# Nanobody variants against a Pseudomonas DUF1311 domain-containing protein

Target, the DUF1311 domain-containing protein: MRKPLLATLFTSLLWSTVAPAEPTYIEKMTGLPAICSIDAIEQQTKVWGAERKYGEGSKPWSEAFHHRLDVVRVCVDDAKSKGKALYKAETDRLPQLKSELANMYVSWLGYLDHLIDDDRDAYLRVYEHSANQLKAQIDSM

Starting nanobody and first reference, numbered sequentially like the target: EVQLVESGGGLVQTGDSLRLSCAASGSDSPISVMAWFRQAPGKQRELVARVNLDGETKYADFAKVRFTISRDTAKQTVYLQMSSLRPEDTAVYYCAVWYSLHIYWGQGTQVTVSS

The predicted pose of the binder on its target:
């Protein structure tokens, strides 16, 4: 099936089929918590450094510990702002997948809220399941 | 399962440049974030730099001027160009990647900077 775009006579392909560098919606949404996870790991190493040098419970340890919480909170807030915009745009683009998009978005928020908590992996599994369900729906189109 | 292979380490002199590479295999889609960490003997592992899927980078303060991170999405490879190397840059350098919200670590490549 051909879709006319701009060309008339010399019929090169009317749209590019080059494997684009542009990430998918799922890849963009997944990339946002990944940034915050690496930032959390970076700060965790500074907490461990303060623990090794000054001891757990020392002032430098406490400052590093609370700084890590602040860094993660700021990153999560920024990720939520960006992800909300992506979610709204994708729901407009694929309204027939509204339920799958909503399920992934809710689980995505849950994962972000628990990013550095002991129960993080449970929230990751819920997000992975919902993301895989959305991907399967998109791939079947 | 993602597997990572670091390369490009070695013994160099103060002032030299070095390019580290880390090739990822076993991923079916683009890796979300790629990063370099380093660990000197007796010290905690520390972030050197990271690059996200959209190409945005972040550097540790010690790396901002002298080091450049880049990625080649087609090869699933991340690079660290290190310039003006100093003895305090001596460390094992580890690549790390986020794929499907799991983190994978390489085995590390030694960089040794002599006076």
């Amino acid at each position: 099936m051909r879709k006319p775009l701009l060309a008339t006579l010399f019929t090169s392909l009317l749209w590019s089929t080059v494997a684009p560098a542009e990430p998918t919606y799922i890849e963009k949404m997944t990339g946002l918590p990944a940034i915050c996870s690496i930032d959390a790991i970076e700060q965790q190493t500074k907490v461990w450094g303060a623990e090794r040098k000054y001891g757990e419970g020392s002032k430098p340890w406490s400052e590093a510990f609370h700084h890590r919480l602040d860094v993660v909170r700021v990153c999560v807030d920024d990720a939520k702002s960006k992800g909300k915009a992506l979610y709204k745009a994708e729901t407009d683009r694929l309204p027939q997948l509204k339920s799958e998009l909503a399920n992934m978005y809710v689980s995505w928020l849950g994962y972000l809220d628990h990013l550095i908590d002991d129960d993080r992996d449970a929230y990751l599994r819920v997000y992975e399941h919902s993301a895989n369900q959305l991907k399967a729906q998109i791939d079947s189109m | 399962e993602v597997q990572l292979v670091e390369s490009g380490g070695g013994l160099v002199q103060t002032g030299d440049s070095l390019r580290l590479s880390c090739a990822a295999s076993g991923s079916d889609s683009p890796i979300s974030v790629m990063a370099w960490f380093r660990q000197a003997p007796g010290k905690q592992r520390e972030l050197v730099a990271r690059v996200n899927l959209d190409g945005e980078t972040k550097y540790a303060d010690f790396a901002k001027v002298r080091f450049t991170i880049s990625r080649d999405t087609a090869k699933q490879t991340v690079y660290l160009q290190m310039s003006s190397l100093r003895p305090e840059d001596t460390a094992v350098y580890y690549c790390a990647v986020w794929y499907s919200l799991h983190i994978y670590w390489g085995q590390g490549t030694q960089v040794t900077v002599s006076s």

All structures and binding effects here come from computation rather than measurement.

1. Would the L101I/H102Y variant be predicted to bind less well than the reference? Yes, far less well. In the binder's CDR3, L101 lies against target T30, P33, A34, Y111, L124 and Y127. Isoleucine keeps only L124 and Y127 and adds E128, while Y102 preserves histidine's hydrogen bond to target E128. The altered packing is a plausible cause, though the substitutions are not separated here.

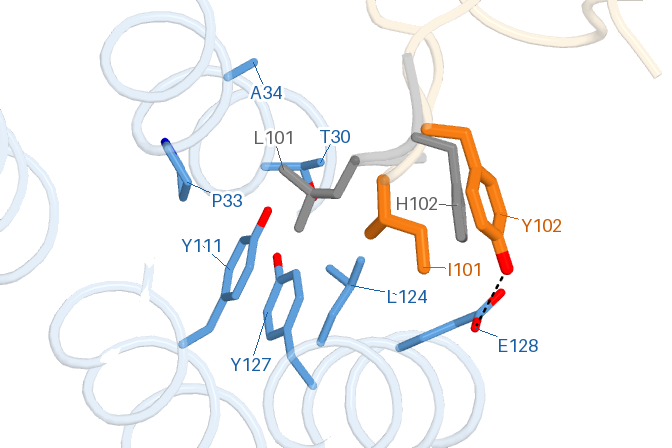
L101I and H102Y near target T30, Y111, L124 and E128, with old side chains gray, new ones orange and target residues blue. Here and below, any dashes link polar atoms that lie close in one sampled model; the description keeps to bonds found in a majority of the models.

2. Is it correct to say that R50L/L53I outperforms the reference in predicted binding? Incorrect; it underperforms badly. In CDR2, R50 rests on target I38 and forms a salt bridge with D39, while L53 touches target P23. Leucine cannot supply that charge, but the variant has no reliable modelled placement, so its contacts are unknown.

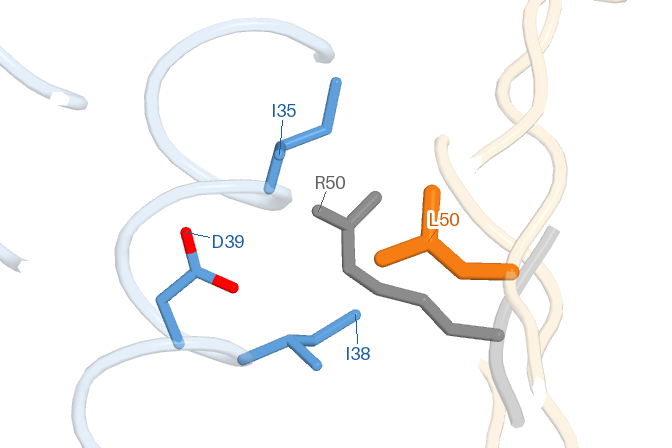
R50L beside target I35, I38 and D39.

3. R50N/L101I would impair predicted recognition of the target: true? True, and severely. Asparagine is shorter than arginine and neutral, so it cannot form the salt bridge to target D39. The position 101 substitution may also contribute, and again the complex is too uncertain to read.

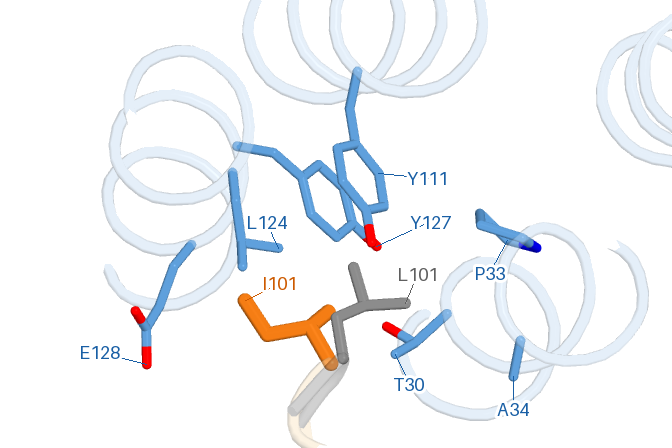
L101I near target T30, Y111, L124 and Y127.

4. If the binder carried S32L/L101I, would its predicted binding get stronger? No, it would weaken greatly. In CDR1, serine only grazes the target, whereas L32 packs against target E27, T30 and G31. However, I101 touches only target L124 and E128, and binder H102 loses its hydrogen bond to E128. The added CDR1 contact evidently does not compensate.

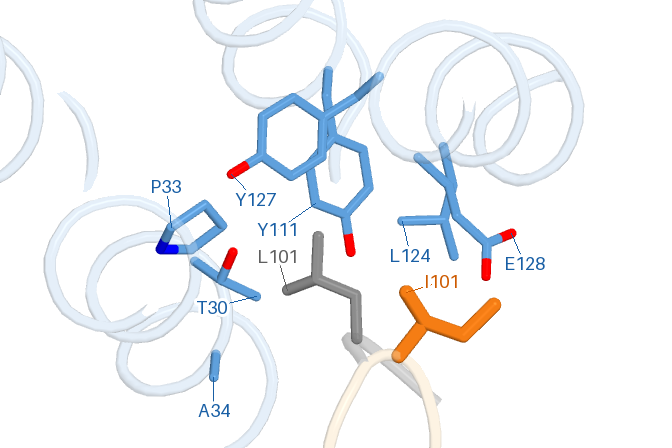
L101I with target P33, A34, L124 and E128.

5. Would V33F/K58R be expected to bind less well than the reference? Yes, much less well. F33 in CDR1 meets the same target residues as valine: A34, I35 and I38. In CDR2, K58 pairs with target D39 and E42, but arginine retains only D39. Binder G42 also loses its backbone hydrogen bond to target R52, and binder N52 leaves target I35. The larger side chains may shift the binder.

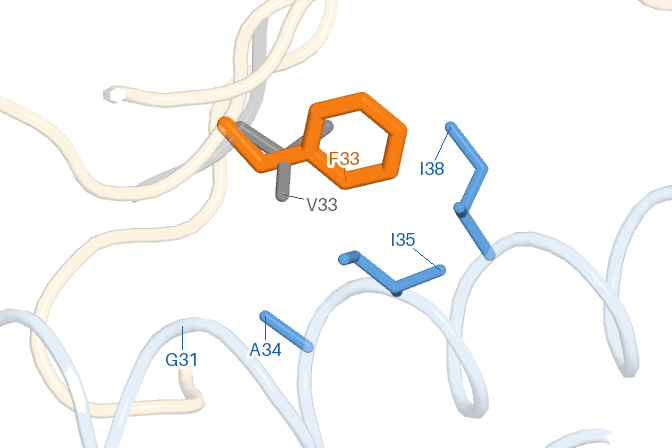
V33F against target G31, A34, I35 and I38.

6. Is it correct that L101I alone outperforms the reference in predicted binding? Incorrect; it falls far short. I101 touches only target Y127 and E128, and binder P30 loses contact with target E27. This substitution is damaging by itself, so it may account for the earlier variants containing it. Isoleucine is as hydrophobic as leucine but branches next to the backbone, which may constrain this loop unfavorably.

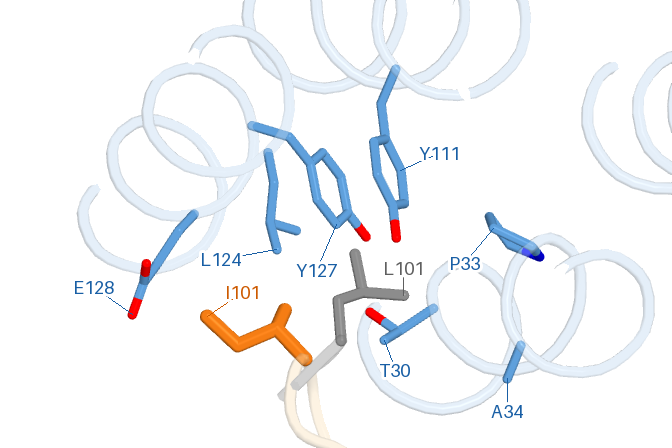
L101I among target T30, Y111, Y127 and E128.

7. P30N/L53A/S100T/I103L would impair predicted recognition: true? True, recognition would be impaired. N30 trades packing on target E27 for a hydrogen bond to the backbone of A21, and the small A53 no longer reaches target P23. T100 and L103 hardly engage the target, while binder L101 slips off target P33, A34 and Y111. Lost packing may outweigh the gains, which include binder T73 against target P20.

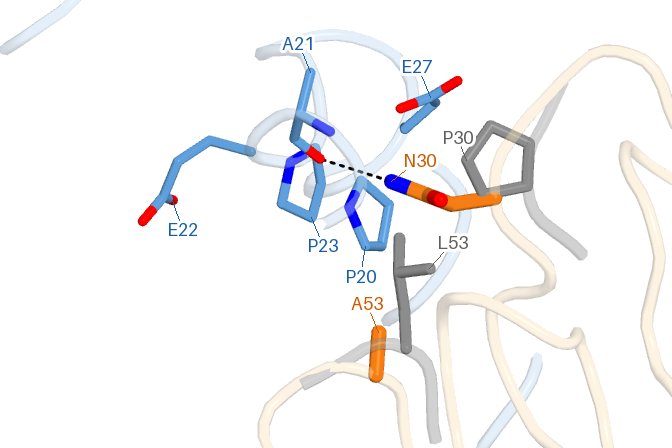
P30N and L53A near target P20, A21, P23 and E27.

8. With S32L/N52M/K58H/S100N, would predicted binding get stronger? No, it would weaken sharply. Binder L32 reaches target E27, M52 keeps asparagine's contact with target I35, and N100 stays peripheral. Histidine, short and mostly neutral, loses K58's salt bridges to target D39 and E42, and binder R50 also disengages from D39. Leaving these acids unpaired is a likely cost, though no substitution is isolated.

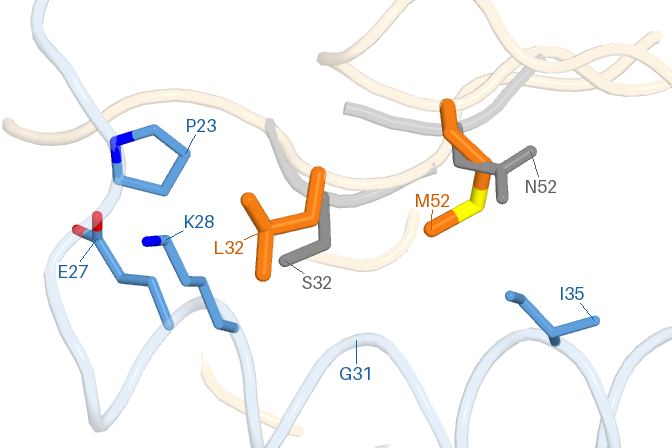
S32L and N52M near target E27, G31 and I35, with the old binder superimposed on the new pose.

9. Would S29H/S32F/L101K/I103T be expected to bind less well than the reference? Yes, less well. Binder F32 gains packing on target E27, T30 and G31, and T103 on I41, while H29 finds no steady partner. K101 retains only target L124, and the hydrogen bonds from binder G42 to target R52 and binder H102 to target E128 disappear. Lysine's charge may also be unwelcome near target R120.

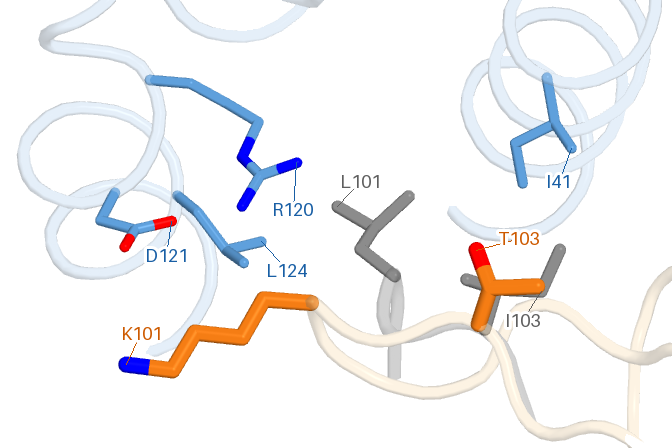
L101K and I103T near target I41, R120, D121 and L124, with the old binder superimposed on the new pose.

10. Is it correct that L101Q outperforms the reference in predicted binding? Correct, and it becomes the reference. Glutamine gives up most of leucine's packing but keeps target L124, hydrogen-bonds to target Y111, and bonds through the backbone to target R120. Binder E56 gains a salt bridge with target K82, although binder H102 releases target E128. Well-placed polar contacts can apparently replace broad hydrophobic packing here.

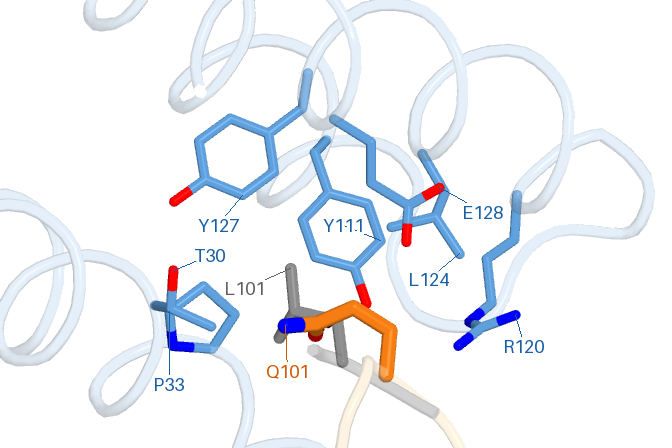
L101Q with target Y111, R120, L124 and E128.

11. P30L/Q101G would impair predicted recognition: true? Not true; recognition would improve, and both substitutions carry forward. Where proline touched only target E27, L30 packs on A21, P23 and E27 and adds a backbone hydrogen bond to E27. G101 loses target Y111 and L124 but preserves the backbone bond to R120, and binder S100 now hydrogen-bonds to target E128. Neither substitution can be credited alone, but position 101 evidently can do without a side chain in this setting.

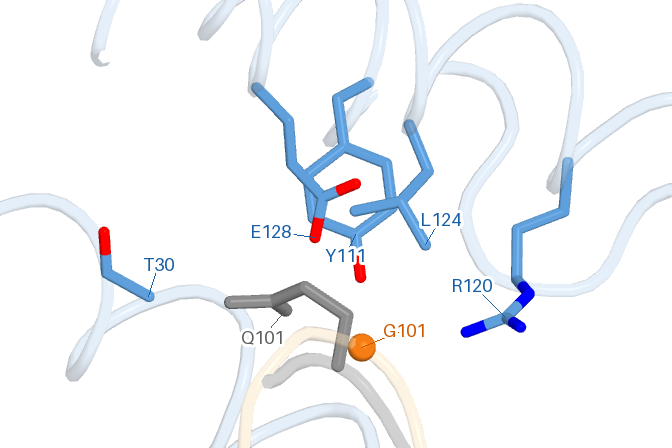
Q101G near target Y111, R120 and L124.

12. If the binder carried L30V/R50Y/L53I/H102F, would its predicted binding get stronger? No, it would be far weaker. The shorter V30 holds target E27 but loses A21 and P23. Y50 lies on target I35 and I38 without arginine's salt bridge to D39. I53 keeps leucine's contacts, and F102 picks up target L124, but binder G101 loses its bond to target R120. Every variant lacking R50 fares poorly, suggesting that its charge matters, though it is never replaced alone.

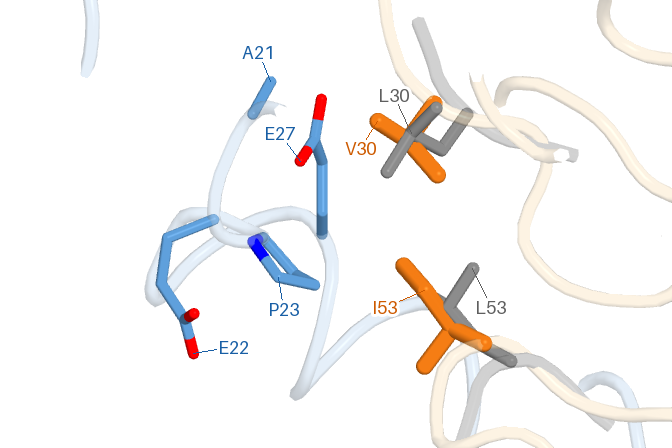
L30V and L53I beside target A21, P23 and E27.

13. Would L53F/E56S/S100R/I103S be expected to bind less well than the reference? No, it would bind better, and it becomes the reference. L53 touched target P23 and E27, whereas phenylalanine spreads across P23, K28, G31, L32 and I35. R100 hydrogen-bonds to target N132 in place of serine's bond to E128, and binder R50 gains a bond to the backbone of target I35. S56 gives up the salt bridge to target K82, and S103 the packing on target I38 and I41. The broad ring on a largely nonpolar patch plausibly offsets these losses, but its share is not isolated.

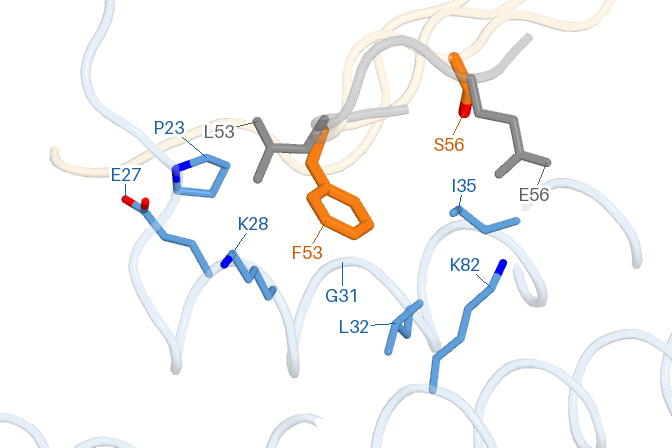
L53F and E56S with target P23, K28, L32, I35 and K82.

14. Is it correct that S29H/R100L outperforms the reference in predicted binding? Incorrect; it does far worse. H29 has no steady contact, and L100 exchanges the hydrogen bond to target N132 for packing on T30, Y127 and E128. Binder Y99 and H102 gain hydrogen bonds, but binder L30 loses target P23 and its backbone bond to E27, and binder V33 leaves target I35. A displaced CDR1 may be the cost, and either substitution could cause it.

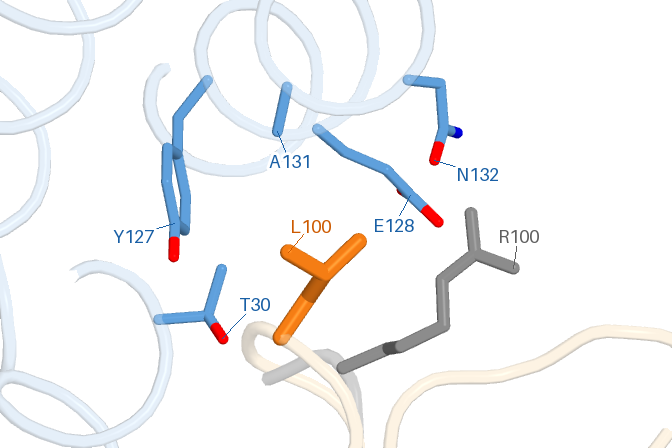
R100L near target T30, Y127, E128 and N132.

15. H102R would impair predicted recognition: true? Not true; recognition stays about the same, and the reference is unchanged. Arginine keeps histidine's packing on target L124 and adds a salt bridge with target E128. The contacts do not explain why this brings no gain.

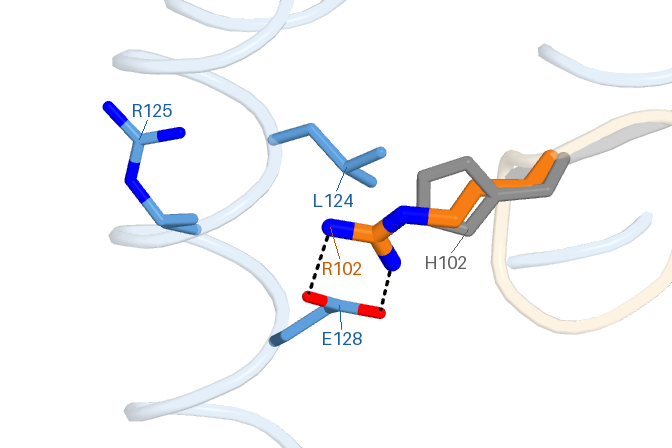
H102R beside target L124, R125 and E128.

The best design is variant 13, which is predicted to bind far better than the start and has a confidently modelled interface. It carries P30L, L53F, E56S, S100R, L101G and I103S.

Final sequence: EVQLVESGGGLVQTGDSLRLSCAASGSDSLISVMAWFRQAPGKQRELVARVNFDGSTKYADFAKVRFTISRDTAKQTVYLQMSSLRPEDTAVYYCAVWYRGHSYWGQGTQVTVSS

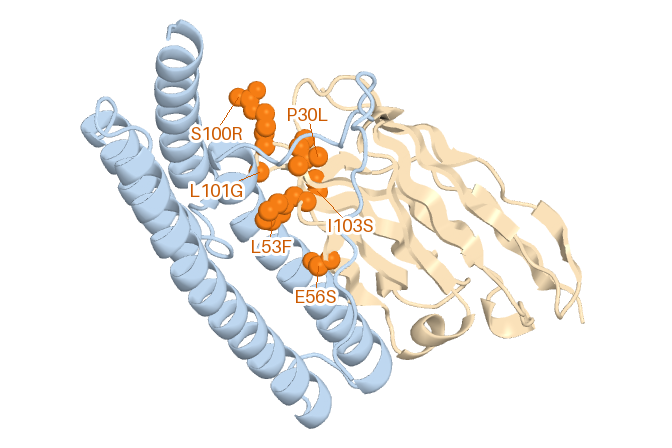
The whole final complex, with the target pale blue, the binder pale orange and side chains that differ from the start as orange spheres.

The predictions favor a hydrophobic center, with binder V33, F37 and W98 covering the target's A34, I35, I38 and I41 patch. Beside it, they favor positive side chains, binder R50 and K58, facing target D39 and E42. The framework contributes too, with binder residues 42 to 45 holding target T45, W48 and R52, largely through backbone hydrogen bonds.

Around that center, they favor leucine at binder position 30 against target P23 and E27, and an aromatic ring at 53 reaching target L32 and I35, though both arrive with other substitutions. In CDR3, they favor arginine at 100 toward target N132, and glycine or glutamine at 101 with a backbone bond to target R120. Position 102 accepts histidine or arginine.

The clearest thing to avoid is isoleucine at binder position 101. Replacing R50 or K58, enlarging 32 or 33, and placing histidine at 29 or leucine at 100 also accompany weaker predicted binding, although only in combinations.